A binder to this site on the DUF5615 domain-containing protein from the PVC group faces a chemically mixed surface. Glutamates and arginines sit among aliphatic side chains, a tryptophan and a histidine, on helices and their neighbouring loops. Covering the hydrophobic parts risks taking water away from the charged ones, which then need new partners.

Target sequence: MSLAVYMDVHVPAAVTEGLRRKLLDVRTAQADSAGRLSDEELLARATAVGCVLLTLDADFLEITARWQQHGVPFSGVLFAPQGTPIGRMIEDSELCLAGMTADEFRSRLVHLPLR

Starting nanobody: QVQLQESGGGSVQAGGSLKLSCAASGRSISTYSIGWFRQAPGQDREFVATISRNGIPAYADSVKGRFTISRDNAKNTGYLQMNSLKPEDTAVYYCAAGRASLLLFESEVDYWGQGTQVTVSS

The predicted pose of the binder on its target:
């Protein structure tokens, strides 16, 4: 079973559509009215609903490191820098979400693209 | 100025439940995050749970699935429901309030309660 993913508001809609076409469970911050949430609240929300967070926001590099250091768990983060090609985000996100278990992704940040 | 008063602590056997309350006075807590920290004898105070002003909770790994934090802004009160209690949950539990979006670290806390003892016997 593949892992579910929670899309940050800034992730291009084409990535959301591409992952849904691959039959992944995709939730969006837009559907949650997440424009009011801080980055840490967004990570907490994605974790509460059992989803890996996909984001382009580099602030999550520091946030995840702090949560790891203090033993605060999260369901996982896929980080793609601004400008990562859409096809790369879709392909590599699918590889992670289908290839990793929840336990393997727990409290982990994975950099995209994979290669 | 916010004053926080915990209640609901006590003794319970392992596997039991307790519900802590944190009554705030002085100001409305609607714009504050609420947190719970705990301290066992001889140990540092550690994060347990927090709930943001937007109602977003986060939990320490050791309590996730067993504890539920909530808030009732109309009653100016936060709550911590503690289920499936274990002897290692024995500690003084402190309510916390602060303006940070989540209260994950002591440095983010603006106001502390006086603490309430929770004792879990085997």
């Amino acid at each position: 079973m593949s892992l579910a993913v929670y899309m940050d508001v800034h992730v291009p809609a084409a990535v959301t559509e591409g992952l849904r076409r691959k039959l992944l469970d995709v939730r969006t911050a837009q559907a949650d009215s997440a424009g009011r949430l801080s980055d840490e609240e967004l990570l907490a929300r994605a974790t509460a609903v059992g989803c890996v967070l996909l984001t382009l926001d580099a602030d999550f590099l520091e946030i995840t490191a702090r949560w790891q250091q203090h033993g605060v768990p999260f369901s996982g983060v896929l980080f793609a820098p601004q400008g990562t090609p859409i096809g790369r985000m879709i392909e590599d996100s699918e590889l992670c979400l289908a290839g990793m278990t929840a336990d393997e992704f727990r409290s982990r940040l994975v950099h995209l693209p994979l290669r | 100025q916010v004053q926080l008063q915990e209640s609901g602590g006590g003794s319970v056997q392992a596997g039991g439940s307790l519900k802590l309350s944190c009554a705030a006075s002085g100001r409305s807590i609607s714009t504050y995050s609420i947190g719970w920290f705990r301290q066992a004898p001889g140990q540092d105070r550690e994060f347990v749970a927090t709930i943001s002003r937007n109602g977003i909770p986060a939990y320490a790994d050791s309590v996730k699935g067993r504890f539920t934090i909530s808030r009732d802004n109309a009653k100016n009160t936060g709550y911590l429901q503690m289920n499936s209690l274990k002897p290692e949950d024995t500690a003084v539990y402190y309510c916390a309030a602060g303006r940070a979006s989540l209260l994950l670290f002591e440095s983010e806390v603006d106001y502390w309660g006086q603490g309430t003892q929770v004792t879990v016997s085997s």

All structures and binding effects described here were computed, and none was measured. Residues are numbered sequentially along each chain, without an antibody numbering scheme. Edits always refer to the binder, and each trial was made from and compared with the incumbent, the best design up to that point.

Trial 1 was Y59->S + L102->P. In CDR2, Y59 grazed target V72 and P73, while L102 in CDR3 lay against target E40, E41 and W67. The variant scored far below the incumbent. P102 kept only E41 and S59 only a faint contact with P73. Binder L103 reached W67, but binder S101 lost target S38 and E41, and binder N54 lost target L37. Proline's short, backbone-constraining ring may have disturbed the loop, though its effect was not separated from that of S59.

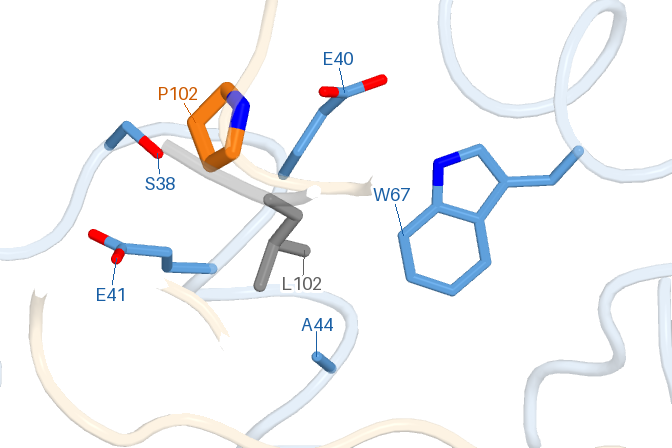
L102->P with target E40, E41 and W67, showing the old side chain in gray, the new one in orange and target residues in blue. The close-ups each come from a single predicted structure, whose polar contacts are dashed; the text follows the consensus of the predictions, so the two can differ.

Trial 2 made S52->N + L102->F. S52 in CDR2 had packed against target E41 and hydrogen-bonded to it, and L102 had covered E40, E41 and W67. This pair was predicted to be strongly deleterious, and no reliable complex emerged. Both replacements were larger than the originals, so crowding around E41 was a possible cause.

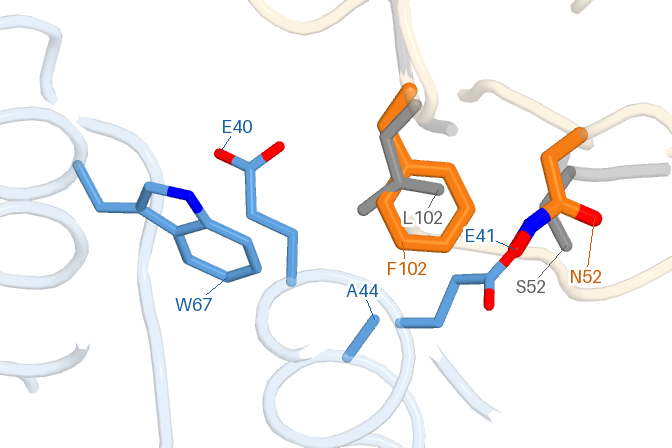
L102->F and S52->N with target E40, E41, A44 and W67.

Trial 3 combined S52->A + Y59->F + L104->A. It altered the serine bonded to target E41, the tyrosine skimming V72 and P73, and a CDR3 leucine resting on W67 and V72. A large reduction in affinity was expected, and the binding mode was uncertain. The alanines removed a hydrogen-bond donor and much of a hydrophobic side chain, and either loss could have mattered.

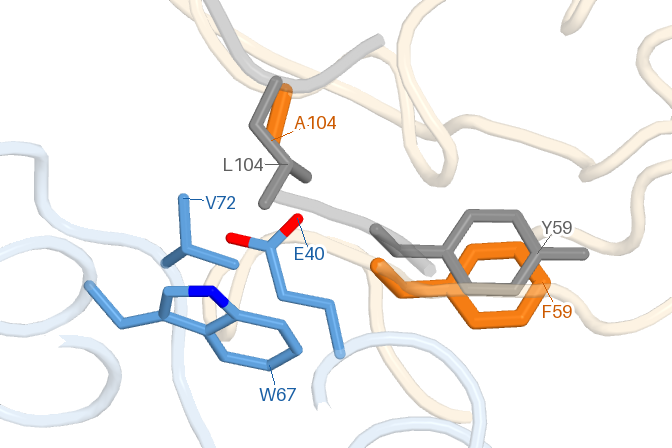
L104->A and Y59->F with target E40, W67 and V72.

In trial 4 the edits were S52->R + I56->R + Y59->M. Besides the contacts of S52 with target E41 and Y59 with V72 and P73, this involved I56 in CDR2, which spanned target L37, E41, A44 and R45. The design scored far below the incumbent and could not be placed with confidence. Arginine might seem a natural partner for E41, but two long cations may not have fitted, particularly beside the target's own R45.

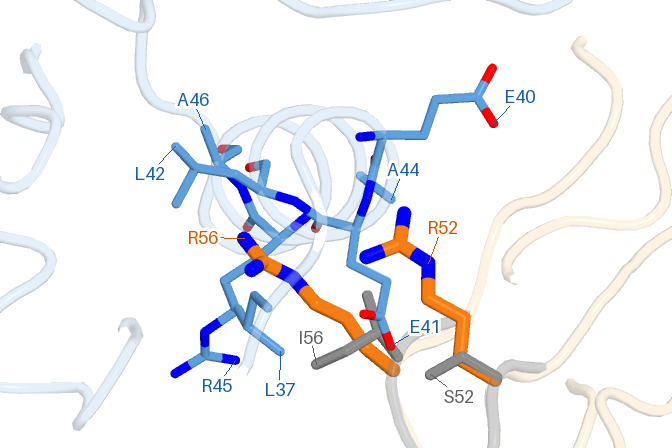
I56->R and S52->R laid onto the earlier design's pose, with target L37, E41, A44 and R45.

Trial 5 introduced N54->D + L104->F. N54 in CDR2 had touched target L37 and hydrogen-bonded to E41, while L104 had met W67 and V72. The prediction was strongly deleterious, with no dependable pose. Aspartate would replace an amide donor with a negative charge facing a glutamate, a plausible source of repulsion, although the bulkier F104 may also have contributed.

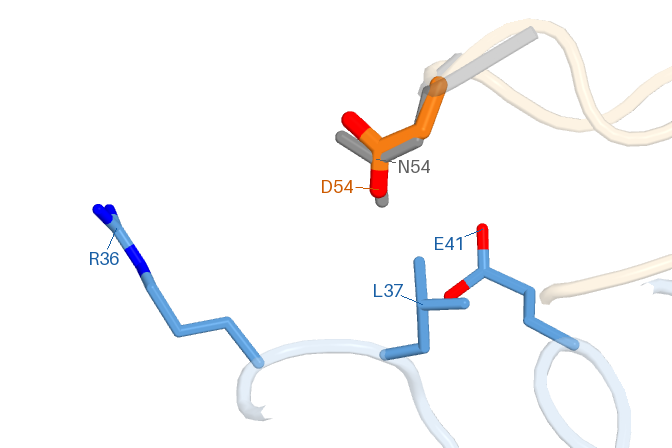
N54->D with target R36, L37 and E41.

Trial 6 changed CDR3 with F105->Y + S107->E. F105 had rested on target R66 and H70, and S107 had no stable partner. The variant scored above the incumbent and replaced it. Y105 retained both ring contacts and added a hydrogen bond to target E40, while E107 formed a salt bridge with R66. Binder L102 lost its contact with W67. The two new polar interactions probably outweighed that loss, but their separate contributions were unknown.

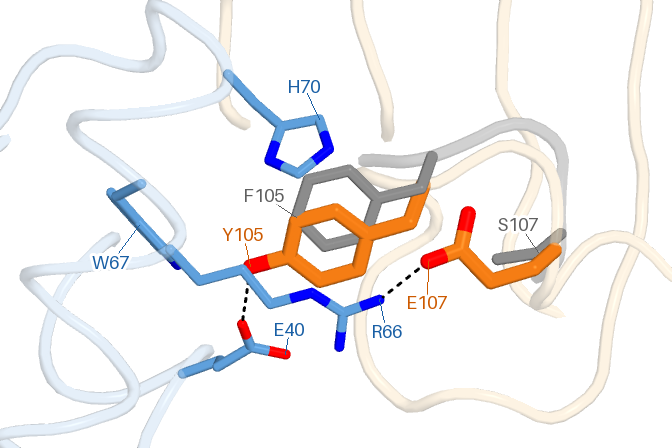
F105->Y and S107->E with target E40, R66, W67 and H70.

Trial 7 tested Y59->F + S101->N + Y105->I. Y59 had lightly touched target V72 and P73, and S101 in CDR3 had hydrogen-bonded to S38 and packed against E41. Y105 had bonded to E40 while covering R66 and H70. These edits were expected to reduce affinity. N101 merely rested on S38, I105 kept only H70, and F59 brushed only P73. Although binder L102 regained W67, two hydrogen bonds were gone, which likely accounted for the decline.

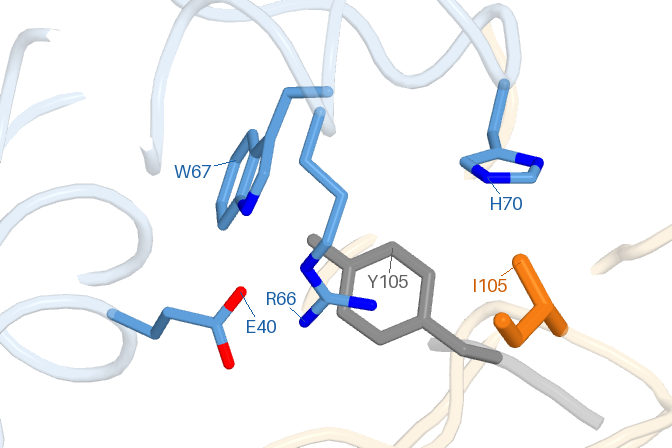
Y105->I with target E40, R66, W67 and H70.

Trial 8 was I56->K + S101->D + Y105->H. It replaced the isoleucine across target L37, E41, A44 and R45, the serine at S38 and E41, and the tyrosine at E40, R66 and H70. The result fell far below the incumbent in score, and its docking was unresolved. Lysine near R45 and aspartate near E41 could each have met a like charge, and histidine lacked tyrosine's reach.

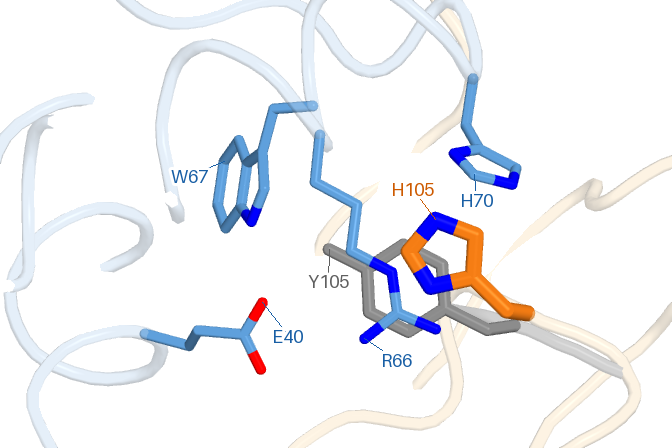
Y105->H laid onto the earlier design's pose, with target E40, R66, W67 and H70.

Trial 9 brought together T31->D + G55->D + Y59->F. Neither T31 in CDR1 nor G55 in CDR2 had a persistent target contact, and Y59 only skimmed target V72 and P73. The combination was predicted to be beneficial and became the incumbent. Neither aspartate found a steady partner, and F59 made the same faint contacts as tyrosine, so the contacts did not explain the gain. Y59->F had also appeared in two lower-scoring variants, which showed how little a combined outcome says about one edit.

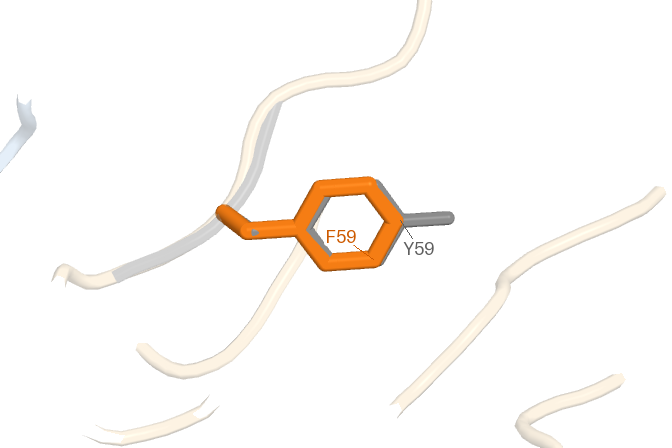
Y59->F, with no target residue close enough to be drawn.

Trial 10 made S52->Y + F59->I + S101->Y. Both serines had lain against target E41, with S52 hydrogen-bonded to it and S101 to S38, while F59 grazed V72 and P73. Affinity was expected to drop sharply, and no credible pose was found. Tyrosine also carries a hydroxyl, but much farther from the backbone, so it probably could not reproduce these close interactions.

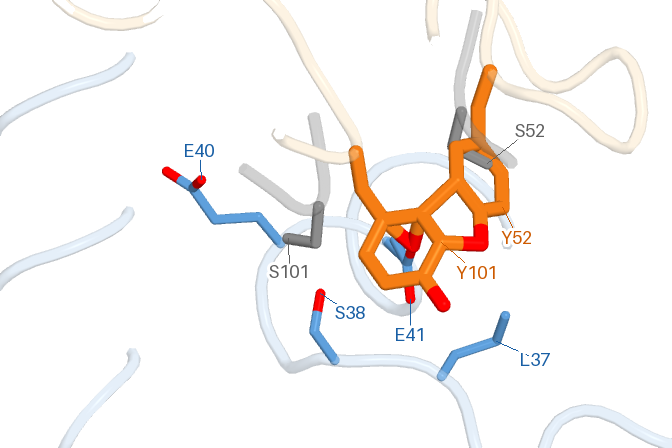
S101->Y and S52->Y with target L37, S38, E40 and E41.

In trial 11, I56->P + S101->L replaced the side chain covering target L37, E41, A44 and R45 and the one bonded to S38. This design scored far below the incumbent, without a well-defined complex. Leucine had no side-chain group able to hydrogen-bond, and proline may have covered less surface or distorted CDR2.

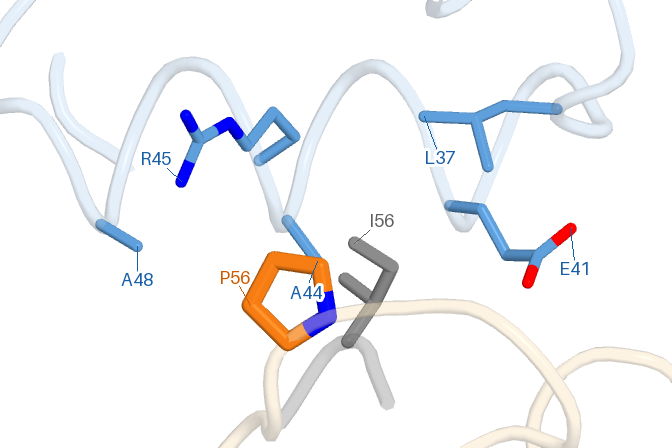
I56->P laid onto the earlier design's pose, with target L37, E41, A44 and R45.

Trial 12 paired L102->N + Y105->E. L102 had packed against target E40 and E41, and Y105 had bonded to E40 and lain on R66 and H70. The edits were predicted to be strongly deleterious and left the orientation in doubt. Both gave up nonpolar surface, and although glutamate might have paired with R66, it could also have repelled E40.

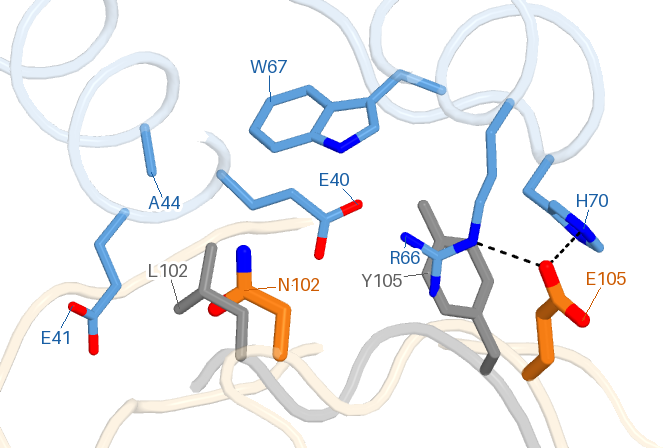
Y105->E and L102->N with target E40, E41, R66, W67 and H70.

Trial 13 was S101->Y + L102->N, at adjacent residues that had together engaged target S38, E40 and E41. It scored far below the incumbent and gave no trustworthy pose. The pair reversed the pattern of a small polar residue followed by a hydrophobic one, which may have spoiled the fit. Since Y105 was untouched here, its replacement in trial 12 was not necessarily the cause of that decline.

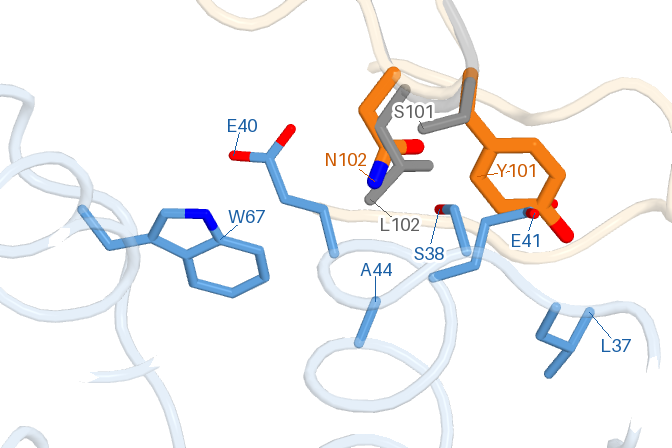
S101->Y and L102->N laid onto the earlier design's pose, with target S38, E40, E41 and W67.

Trial 14 combined P57->K + L104->P + E107->L. P57 in CDR2 had just reached target A44, L104 had rested on W67 and V72, and E107 had paired with R66. Reduced affinity was expected for this variant. K57 still grazed A44, P104 kept only V72, and L107 had no steady contact. Binder I56 lost target R45, while Y105 gained packing against E40 and a hydrogen bond to W67. The missing salt bridge and hydrophobic packing probably cost more than those additions returned.

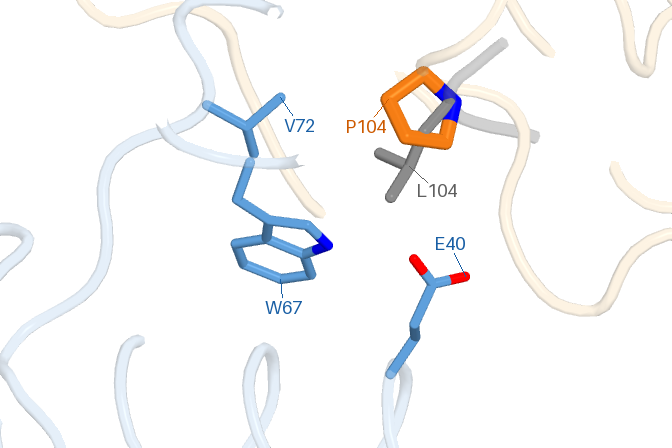
L104->P with target E40, W67 and V72.

Trial 15 introduced S52->N + S101->G + E107->R, at residues that had hydrogen-bonded to target E41 and S38 and formed the salt bridge with R66, respectively. The predicted effect was strongly deleterious, and the complex was not modelled confidently. Glycine removed a hydroxyl, asparagine changed the donor geometry, and arginine would have faced another arginine, so any of the three could have been responsible.

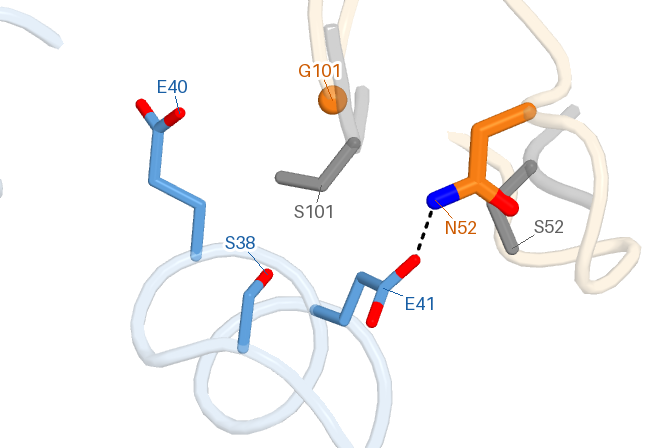
S101->G and S52->N with target S38, E40 and E41.

Trial 16 tested S52->Q + L102->F + Y105->F. S52 had bonded to target E41, L102 had covered E40 and E41, and Y105 had bonded to E40 beside R66 and H70. The variant scored far below the incumbent, with an uncertain binding mode. The starting design had accommodated F105, so suspicion fell mainly on the larger residues at 52 and 102, as in trial 2.

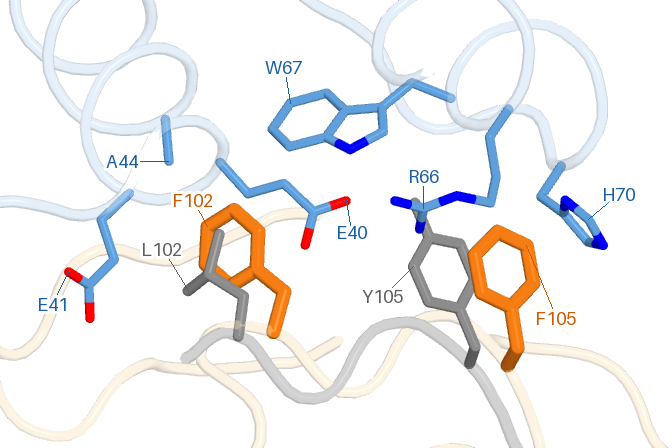
L102->F and Y105->F with target E40, E41, R66, W67 and H70.

Trial 17 made P57->I + L104->I. The proline had lightly touched target A44, and the leucine had packed against W67 and V72. This pair was expected to enhance affinity, and it became the incumbent. I57 still only brushed A44, and I104 kept W67 but not V72. Binder Y105 gained packing against target E40 and a hydrogen bond to W67. The same additions had appeared in trial 14, which edited both positions too, but here they came with the R66 salt bridge and the packing from 104 onto W67 intact, possibly explaining the different outcome.

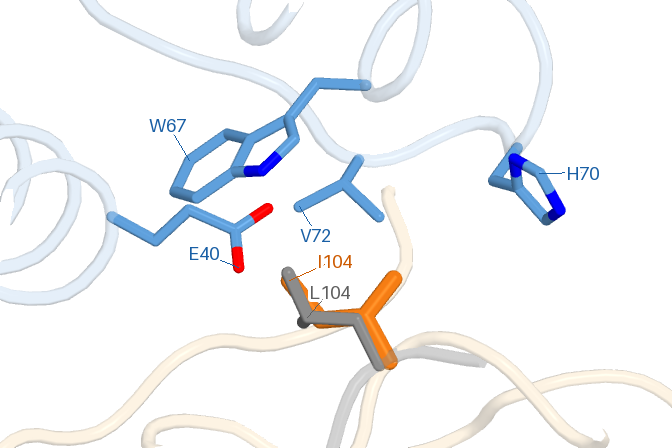
L104->I with target E40, W67, H70 and V72.

Trial 18 was F59->Y + L102->I + Y105->P. F59 had skimmed target V72 and P73, and L102 had lain on E40 and E41. Y105 had hydrogen-bonded to E40 and W67 and packed against E40, R66 and H70. The design scored below the incumbent. Y59 and I102 preserved their predecessors' contacts, but P105 retained only R66, and binder E107 lost its salt bridge. Binder I104 picked up target H70 and V72, and framework D61 paired with target R106. These gains apparently did not make up for the interactions lost at 105 and 107.

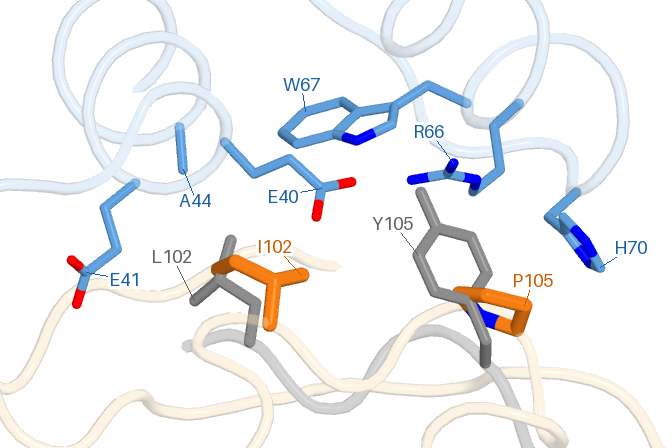
Y105->P and L102->I with target E40, E41, R66, W67 and H70.

The best design overall came from trial 17 and carried T31->D + G55->D + P57->I + Y59->F + L104->I + F105->Y + S107->E. It scored far above the starting nanobody, and its interface was predicted with confidence.

Final nanobody: QVQLQESGGGSVQAGGSLKLSCAASGRSISDYSIGWFRQAPGQDREFVATISRNDIIAFADSVKGRFTISRDNAKNTGYLQMNSLKPEDTAVYYCAAGRASLLIYEEEVDYWGQGTQVTVSS

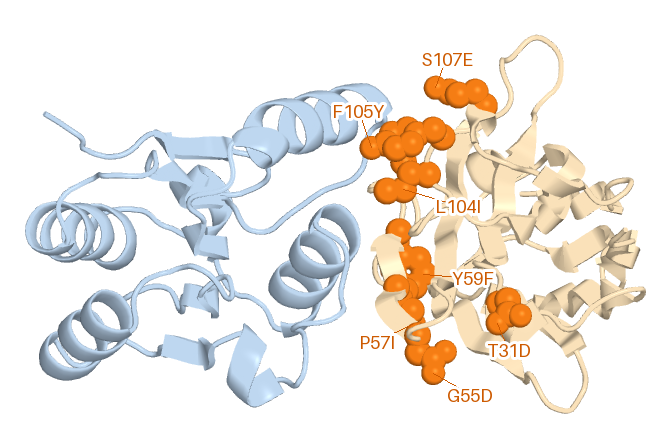
The whole final complex, with the target in pale blue, the binder in pale orange and side chains that differ from the start as orange spheres.

The predictions favored a binder that surrounds target E41 with compact polar groups and aliphatic side chains. Binder S52 and N54 hydrogen-bonded to E41, with N54 also reaching target R36, and S101 bonded to target S38. I56 covered target L37, E41, A44 and R45, while L102 covered E40 and E41. Every variant that changed one of these five positions scored lower, although each carried more than one edit.

On the neighbouring helix, the predictions favored a branched aliphatic residue at binder position 104 against target W67. They also favored tyrosine at 105, whose ring lay on R66 and H70 while it hydrogen-bonded to E40 and W67, and glutamate at 107 to pair with R66. In the framework, F47 packed against target V72, and D61 rested on P73 and made a backbone hydrogen bond with G71. The edits at 31, 55, 57 and 59 had no clear role in direct contacts.

The predictions argued against replacing the serines at 52 and 101, adding acids beside target E41, or placing cations near target R45 and R66. Proline at 56, 102, 104 or 105 and polar residues at 102 also appeared only in lower-scoring designs.